The target is a DUF1330 domain-containing protein from Pseudomonadota.

Target sequence: MTAYFLAFGTVRDPDKLAEYIDRSGPSVAAFGGEFVGVSDQTQVLAGVHAHPRTAMFTFPDAATCRAWFESPMYHELEGLREAAADFVFLVFDV

Starting nanobody, numbered sequentially along its chain: DVQLQESGGGLVQAGGSLRLSCAASGSISSFYSAGWWRQAPGKEREFVARIYPRGRAFLADSVKGRFTISIDSAENTLALQMNRLKPEDTAVYYCFAEELGRYWGQGTQVTVSS

Modelled complex:
């Protein structure tokens, strides 16, 4: 089983975003998350979507991604995440 | 595409040290992460170490306390300092970087003799 995690974002503070990556990255890895890619130049081909940044990771399944998101390890970073960027996070099983 | 070139491998006696370097064509501090995997003969690749943009490191349990990963911003290189080497550390070591996607170097051989 595999789940895809998508983060769509508008960066507020690049330095805080780098700090957020430093602190959140180990937590993603600990829950089996794996980097797929990132772009700051998301193109809208149809419809309405405003976030320039798209990041993609895989997780073993969506339940594991939710466990990561709700874990104390990650949850304590909520304030830093919000200071770094405006994010929409999505996850789905495939 | 990011180009990665490893150096610093070689033959060393058990208990010894080696320092691996990885030169990158893009700015290492702008990657999501960068690090090292290794592959011993007849085994699957295994994770060794990863470093994030502001220097936070994560190491595999098998190398914690013995290996250190770092970024040299001035030289735009990733380094893996390997101390107290053991024969089971013998492997080809691959540098990786995660920017737009994940990119790999060609690998450098590390051989630890007993």
């Amino acid at each position: 089983m595999t789940a895809y995690f998508l983060a769509f974002g508008t960066v507020r503070d690049p330095d805080k975003l780098a700090e957020y990556i430093d602190r959140s990255g180990p937590s993603v890895a600990a829950f089996g998350g794996e980097f797929v890619g990132v772009s700051d130049q998301t193109q809208v081909l149809a419809g309405v979507h405003a976030h320039p940044r798209t990041a993609m990771f895989t997780f073993p399944d969506a339940a594991t991604c939710r466990a990561w998101f709700e874990s104390p390890m990650y949850h304590e970073l909520e304030g830093l995440r919000e200071a770094a960027a405006d994010f929409v996070f999505l996850v789905f099983d495939v | 595409d990011v180009q990665l070139q490893e150096s610093g491998g070689g033959l060393v006696q058990a208990g010894g040290s080696l320092r691996l370097s990885c030169a990158a064509s893009g700015s290492i501090s702008s990657f999501y992460s960068a690090g090292w995997w290794r592959q011993a003969p007849g085994k699957e690749r295994e994770f060794v170490a990863r470093i994030y943009p502001r220097g936070r490191a994560f190491l595999a349990d098998s190398v914690k306390g013995r290996f250190t990963i770092s970024i040299d911003s001035a030289e735009n290189t990733l380094a893996l300092q390997m101390n107290r080497l053991k024969p089971e550390d013998t492997a080809v070591y691959y540098c990786f970087a995660e920017e737009l996607g994940r990119y790999w170097g060609q690998g450098t051989q590390v051989t630890v003799s007993s």

All structures and binding outcomes here are computer predictions, not measurements.

## A side chain at 101

What happens when the binder's Gly101, in CDR3, becomes leucine? G101L is predicted to bind better, and this variant becomes the working design. Like glycine, Leu101 only grazes the target's Phe35 and Val36, but neighboring Leu100 gains contact with the target's Ser39. Replacing flexible glycine may help settle the loop.

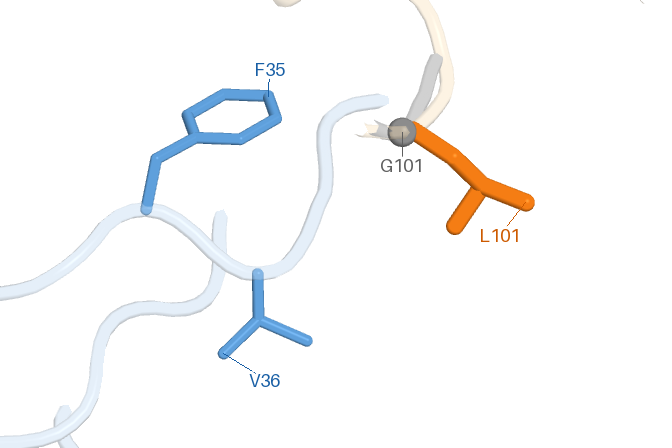
G101L beside the target's Phe35 and Val36, with the old side chain gray, the new one orange and target residues blue. These views use one predicted model apiece and draw its polar contacts as dashes; the description keeps to bonds found in a majority of the models.

## Tyrosine at 54

Can an aromatic ring stand in for Arg54 in the binder's CDR2? With R54Y, computed binding goes down sharply, and the variant cannot be placed reliably. Arg54 forms a salt bridge with the target's Asp15 and rests against Ala18 and Asp22. Neutral tyrosine cannot supply that charge pairing, a likely reason for the loss.

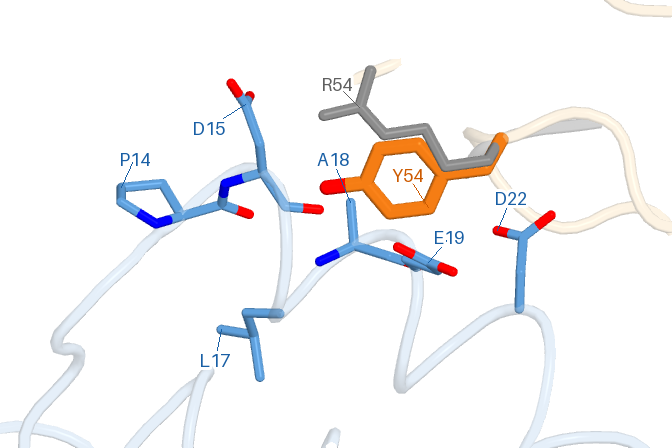
R54Y laid onto the earlier design's pose, near the target's Asp15, Ala18 and Asp22.

## An amide at 98

Does the charge on the binder's Glu98, in CDR3, matter? E98Q is expected to be a much weaker binder, with no dependable docking arrangement. Glu98 lies against the target's Phe35, and glutamine is nearly the same shape, so that contact does not explain the drop.

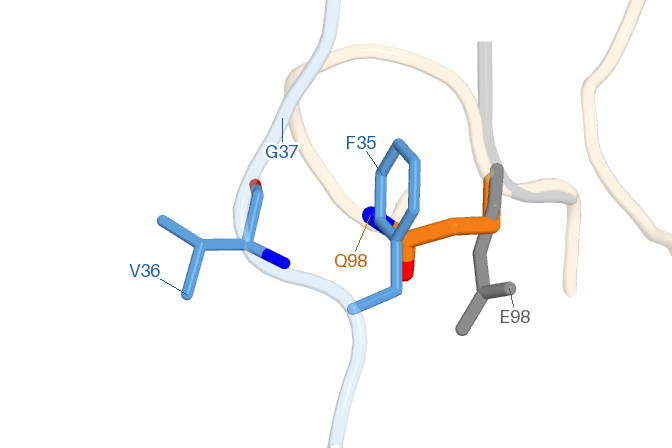
E98Q laid onto the earlier design's pose, beside the target's Phe35, Val36 and Gly37.

## Proline at 101

Would a more rigid residue suit the binder's position 101? L101P is computed to be strongly unfavorable and leaves the binding mode uncertain. Leu101 has only a light hold on the target's Phe35 and Val36, so the trouble may lie in the backbone. Proline restricts it just beside the hydrogen bond between binder Leu100 and target Val38.

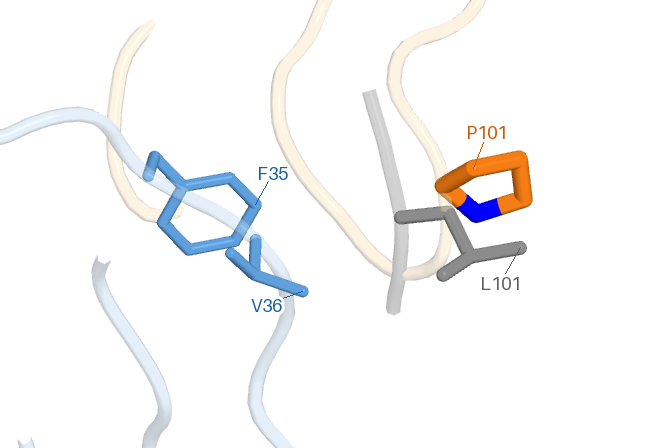
L101P beside the target's Phe35 and Val36.

## Isoleucine at 32

Could a smaller hydrophobic residue replace Tyr32 in the binder's CDR1? Predicted binding is far weaker with Y32I, and no reliable complex emerges. Tyr32 nestles against the target's Ile21, Phe35 and Phe57. Short, branched isoleucine probably cannot cover this nonpolar patch as a ring does.

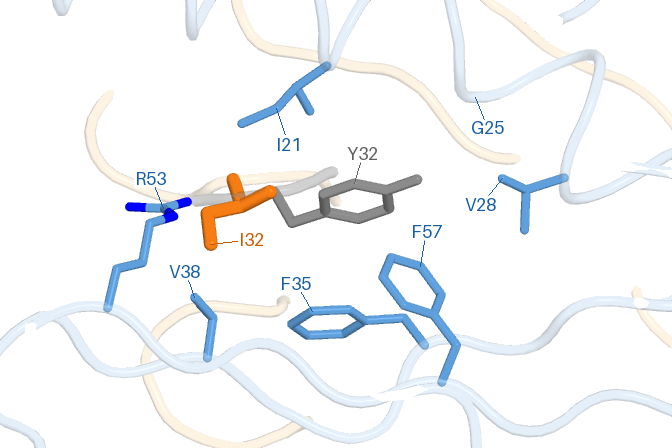
Y32I among target residues including Ile21, Phe35 and Phe57.

## Leucine at 32

What if the branch sits one carbon farther out? Y32L is also predicted to bind much worse, with its placement unresolved. Leucine matches the greasy character of the target's Ile21, Phe35 and Phe57, but lacks tyrosine's reach and flat face. Hydrophobicity alone appears insufficient.

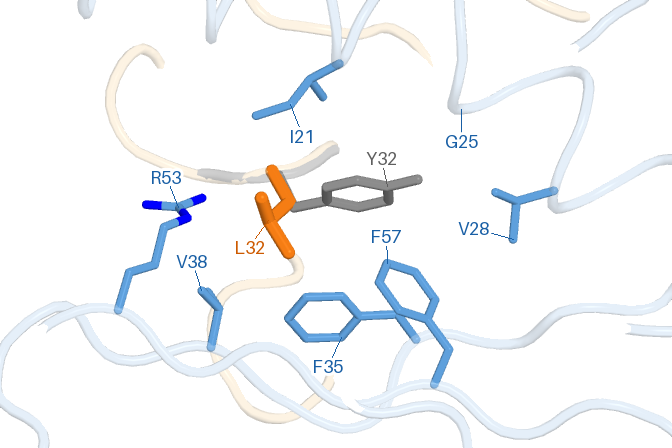
Y32L laid onto the earlier design's pose, near the target's Ile21, Phe35 and Phe57.

## Serine at 54

How does a small polar residue fare in place of the binder's Arg54? R54S sends computed binding steeply down and yields no trustworthy pose. Serine has neither a charge to pair with the target's Asp15 nor a long chain to lay along Ala18 and Asp22, and both losses may count.

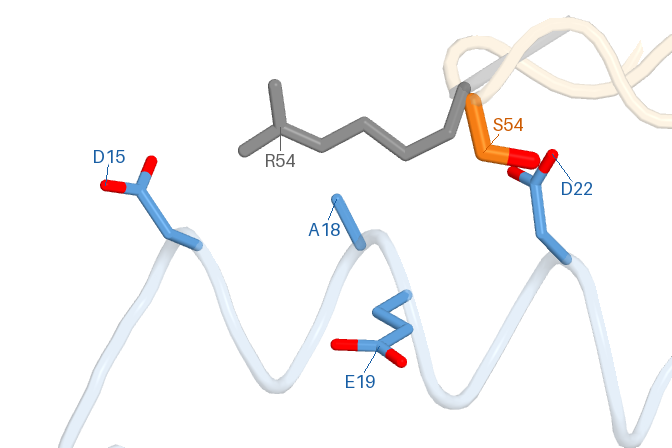
R54S laid onto the earlier design's pose, near the target's Asp15, Ala18, Glu19 and Asp22.

## Arginine at 101

Is there room for a charge at the binder's position 101? L101R leaves predicted binding about the same, so the working design keeps leucine. Arginine brushes the target's Phe35 and Val36 as leucine does, and also skims Gly37. Such glancing contact may be why two very different side chains serve equally well.

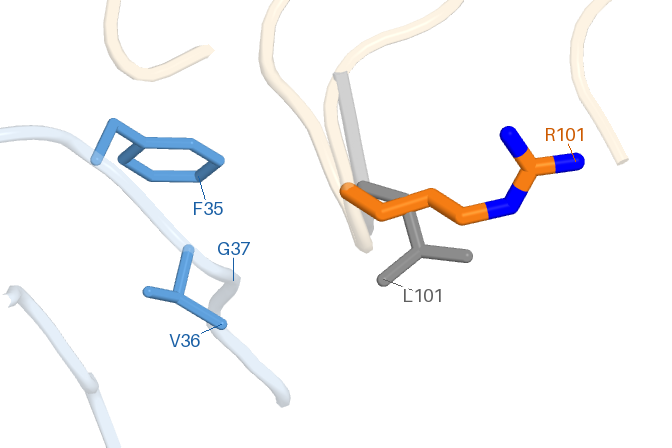
L101R beside the target's Phe35, Val36 and Gly37.

## Aspartate at 32

Can the binder's position 32 take an acid? Y32D is expected to be a far weaker binder, and its position on the target is unclear. The swap removes the ring that meets the target's Ile21, Phe35 and Phe57. It would also put a charge against nonpolar groups, which is generally costly.

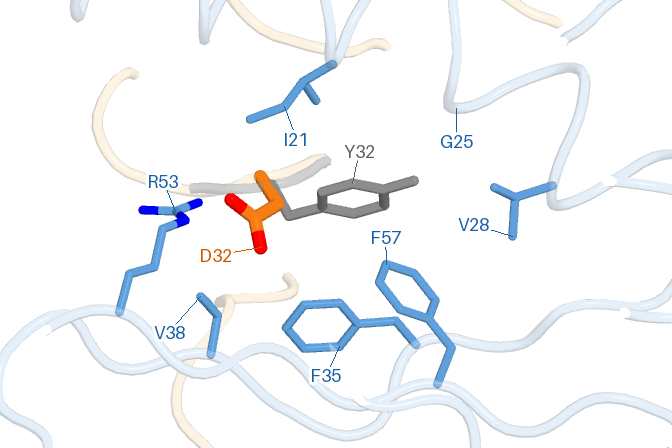
Y32D laid onto the earlier design's pose, near the target's Ile21, Phe35 and Phe57.

## Histidine at 54

Might histidine do the job of the binder's Arg54? R54H is predicted to bind far worse. His54 still touches the target's Ala18 and Asp22, keeps the backbone hydrogen bond to Asp22 and adds contact with Glu19. However, the Asp15 salt bridge disappears, and binder Leu100 loses touch with target Ser39. All three replacements at 54 lack arginine's long, charged side chain, which suggests that reaching Asp15 matters.

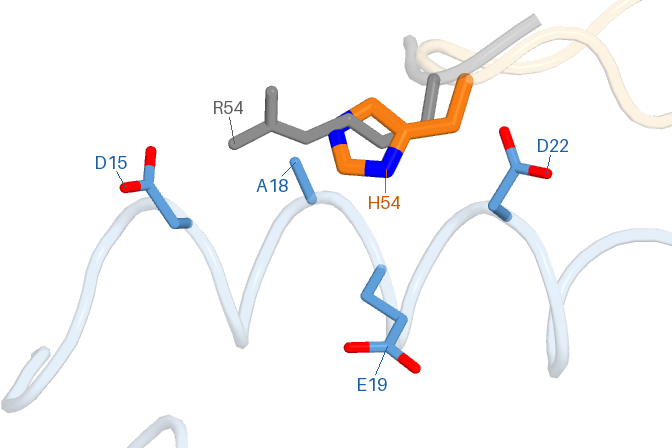
R54H beside the target's Asp15, Ala18, Glu19 and Asp22.

## Asparagine at 100

What follows when Leu100, in the binder's CDR3, turns polar? L100N is computed to be favorable and joins G101L in the working design. Asn100 keeps the backbone-to-backbone hydrogen bond with the target's Val38 but gives up contact with Ser39.

The new contacts appear in CDR2. The binder's Pro53 now meets the target's Asp22, while binder Arg56 forms a salt bridge with Asp22 and leans on Arg23. The swap may let the nanobody seat a little differently.

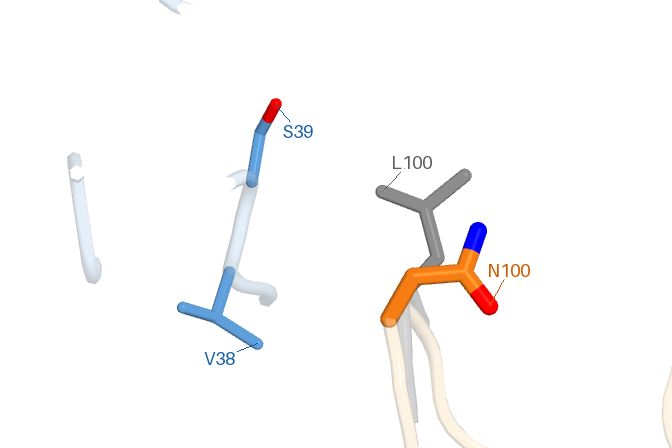
L100N beside the target's Val38 and Ser39.

## Leucine at 32, with Asn100

Does the altered CDR3 change what the binder's position 32 accepts? Y32L again makes predicted binding much weaker, without a credible pose. Tyr32 still sits against the target's Ile21, Phe35 and Phe57 in the working design, and the contacts gained in CDR2 apparently cannot make up for removing its ring.

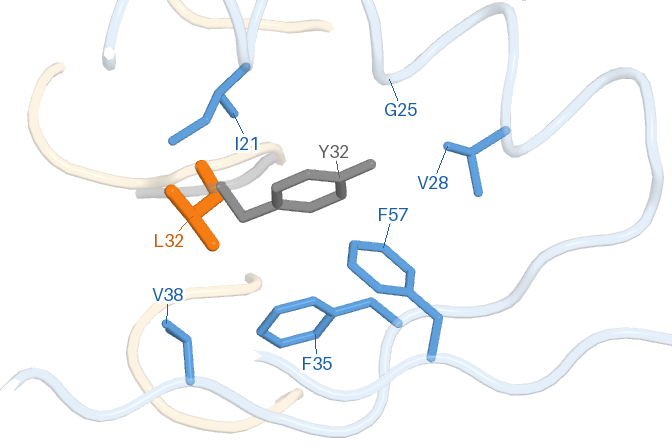
Y32L in the Asn100 design, near the target's Ile21, Phe35 and Phe57.

## Tyrosine at 53

Would a larger residue suit the site of the binder's Pro53, in CDR2? With P53Y, computed binding falls a long way. Proline fits against the target's Ile21 and Asp22, whereas tyrosine touches only Ala18. The bulky ring may not fit the same space, and losing proline may also loosen the loop.

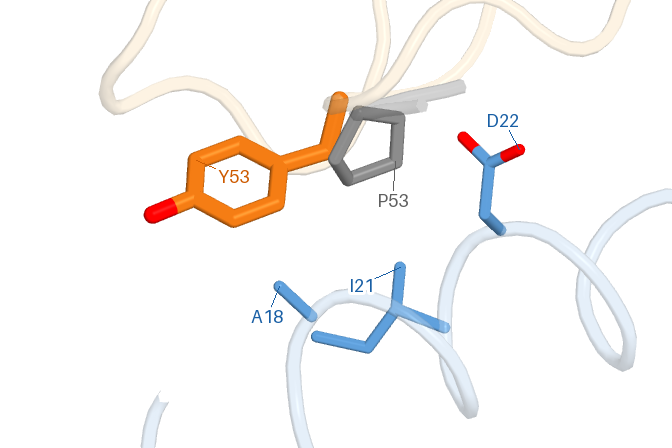
P53Y beside the target's Ala18, Ile21 and Asp22.

## Serine at 52

Is a hydroxyl alone enough at the binder's Tyr52, in CDR2? Y52S is computed to be highly unfavorable, and no convincing complex forms. Tyr52 covers the target's Asp22, Gly25 and Pro26 and hydrogen-bonds to the Gly25 backbone. Glycine leaves the helix surface open for a ring to approach, and serine is probably too short to take advantage.

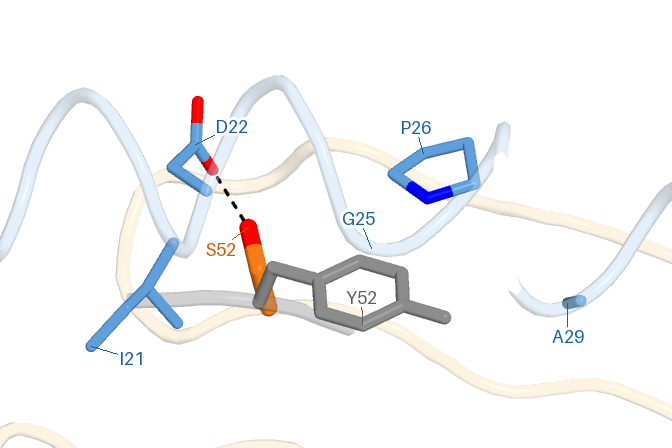
Y52S near the target's Asp22, Gly25 and Pro26.

## Phenylalanine at 56

The binder's Arg56, in CDR2, lies near a like charge, the target's Arg23, so would a neutral ring help? R56F is predicted to bind much worse. Phe56 keeps the backbone hydrogen bond to Asp22 and contacts with Asp22 and Pro26, but loses the Asp22 salt bridge and the Arg23 contact.

Elsewhere, binder Pro53 parts from target Asp22, and binder Phe58 from target Ala29 and Ala30. The salt bridge seems to be worth more than any relief from repulsion.

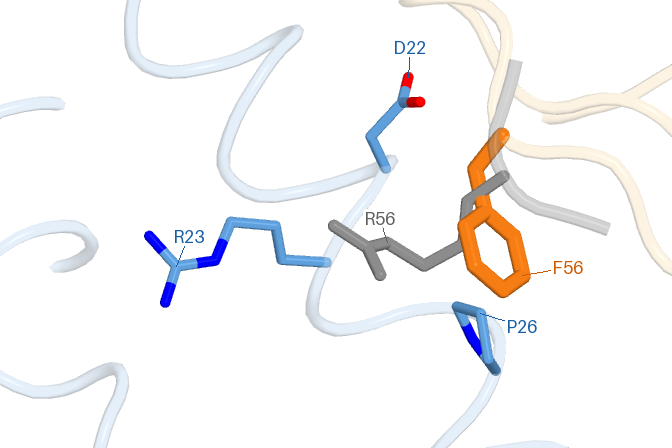
R56F beside the target's Asp22, Arg23 and Pro26.

## Phenylalanine at 32

What if the binder's Tyr32 loses only its hydroxyl? Y32F is expected to be a weaker binder, though the drop is smaller than with the other swaps here. Phe32 meets the same target residues, Ile21, Phe35 and Phe57, which supports a role for the ring. These contacts do not explain the hydroxyl's advantage, and tyrosine stays.

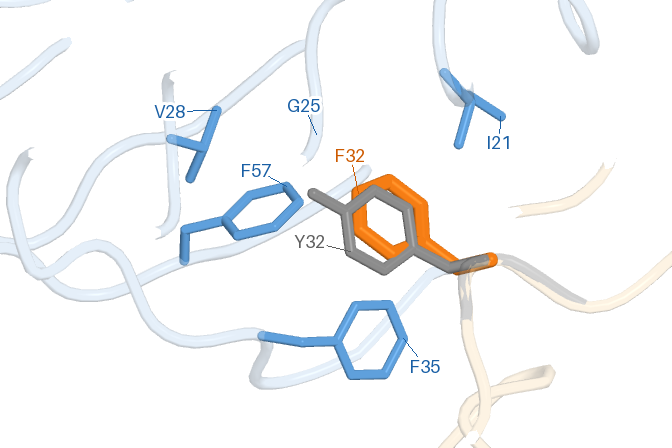
Y32F among target residues including Ile21, Phe35 and Phe57.

## What this target favors

The best design carries G101L and L100N. It is predicted to bind far better than the starting nanobody, and its interface is modelled with confidence.

Final sequence: DVQLQESGGGLVQAGGSLRLSCAASGSISSFYSAGWWRQAPGKEREFVARIYPRGRAFLADSVKGRFTISIDSAENTLALQMNRLKPEDTAVYYCFAEENLRYWGQGTQVTVSS

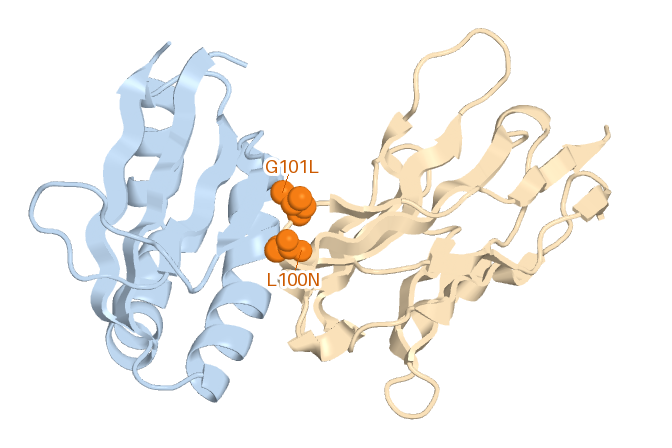
The final complex, with the target pale blue, the binder pale orange and the side chains that differ from the start shown as orange spheres.

The predictions favor an aromatic ring at binder position 32, preferably tyrosine, against the target's Ile21, Phe35 and Phe57. Along the target's helical surface, they favor Tyr52 over Gly25 and Pro26, compact Pro53 against Ile21, and arginines at 54 and 56 paired with Asp15 and Asp22. The backbone of binder residues 54 to 56 also hydrogen-bonds to Asp22.

In CDR3, the predictions favor glutamate at 98, asparagine at 100 with its backbone bonded to the target's Val38, and leucine or arginine at 101. The final model also places binder Phe58 on target Pro26, Ala29 and Ala30, and pairs binder Arg102 with target Glu34, though neither binder residue was varied.

The computed outcomes argue against removing the rings at 32 or 52, adding bulk at 53, neutralizing 54, 56 or 98, and placing proline at 101.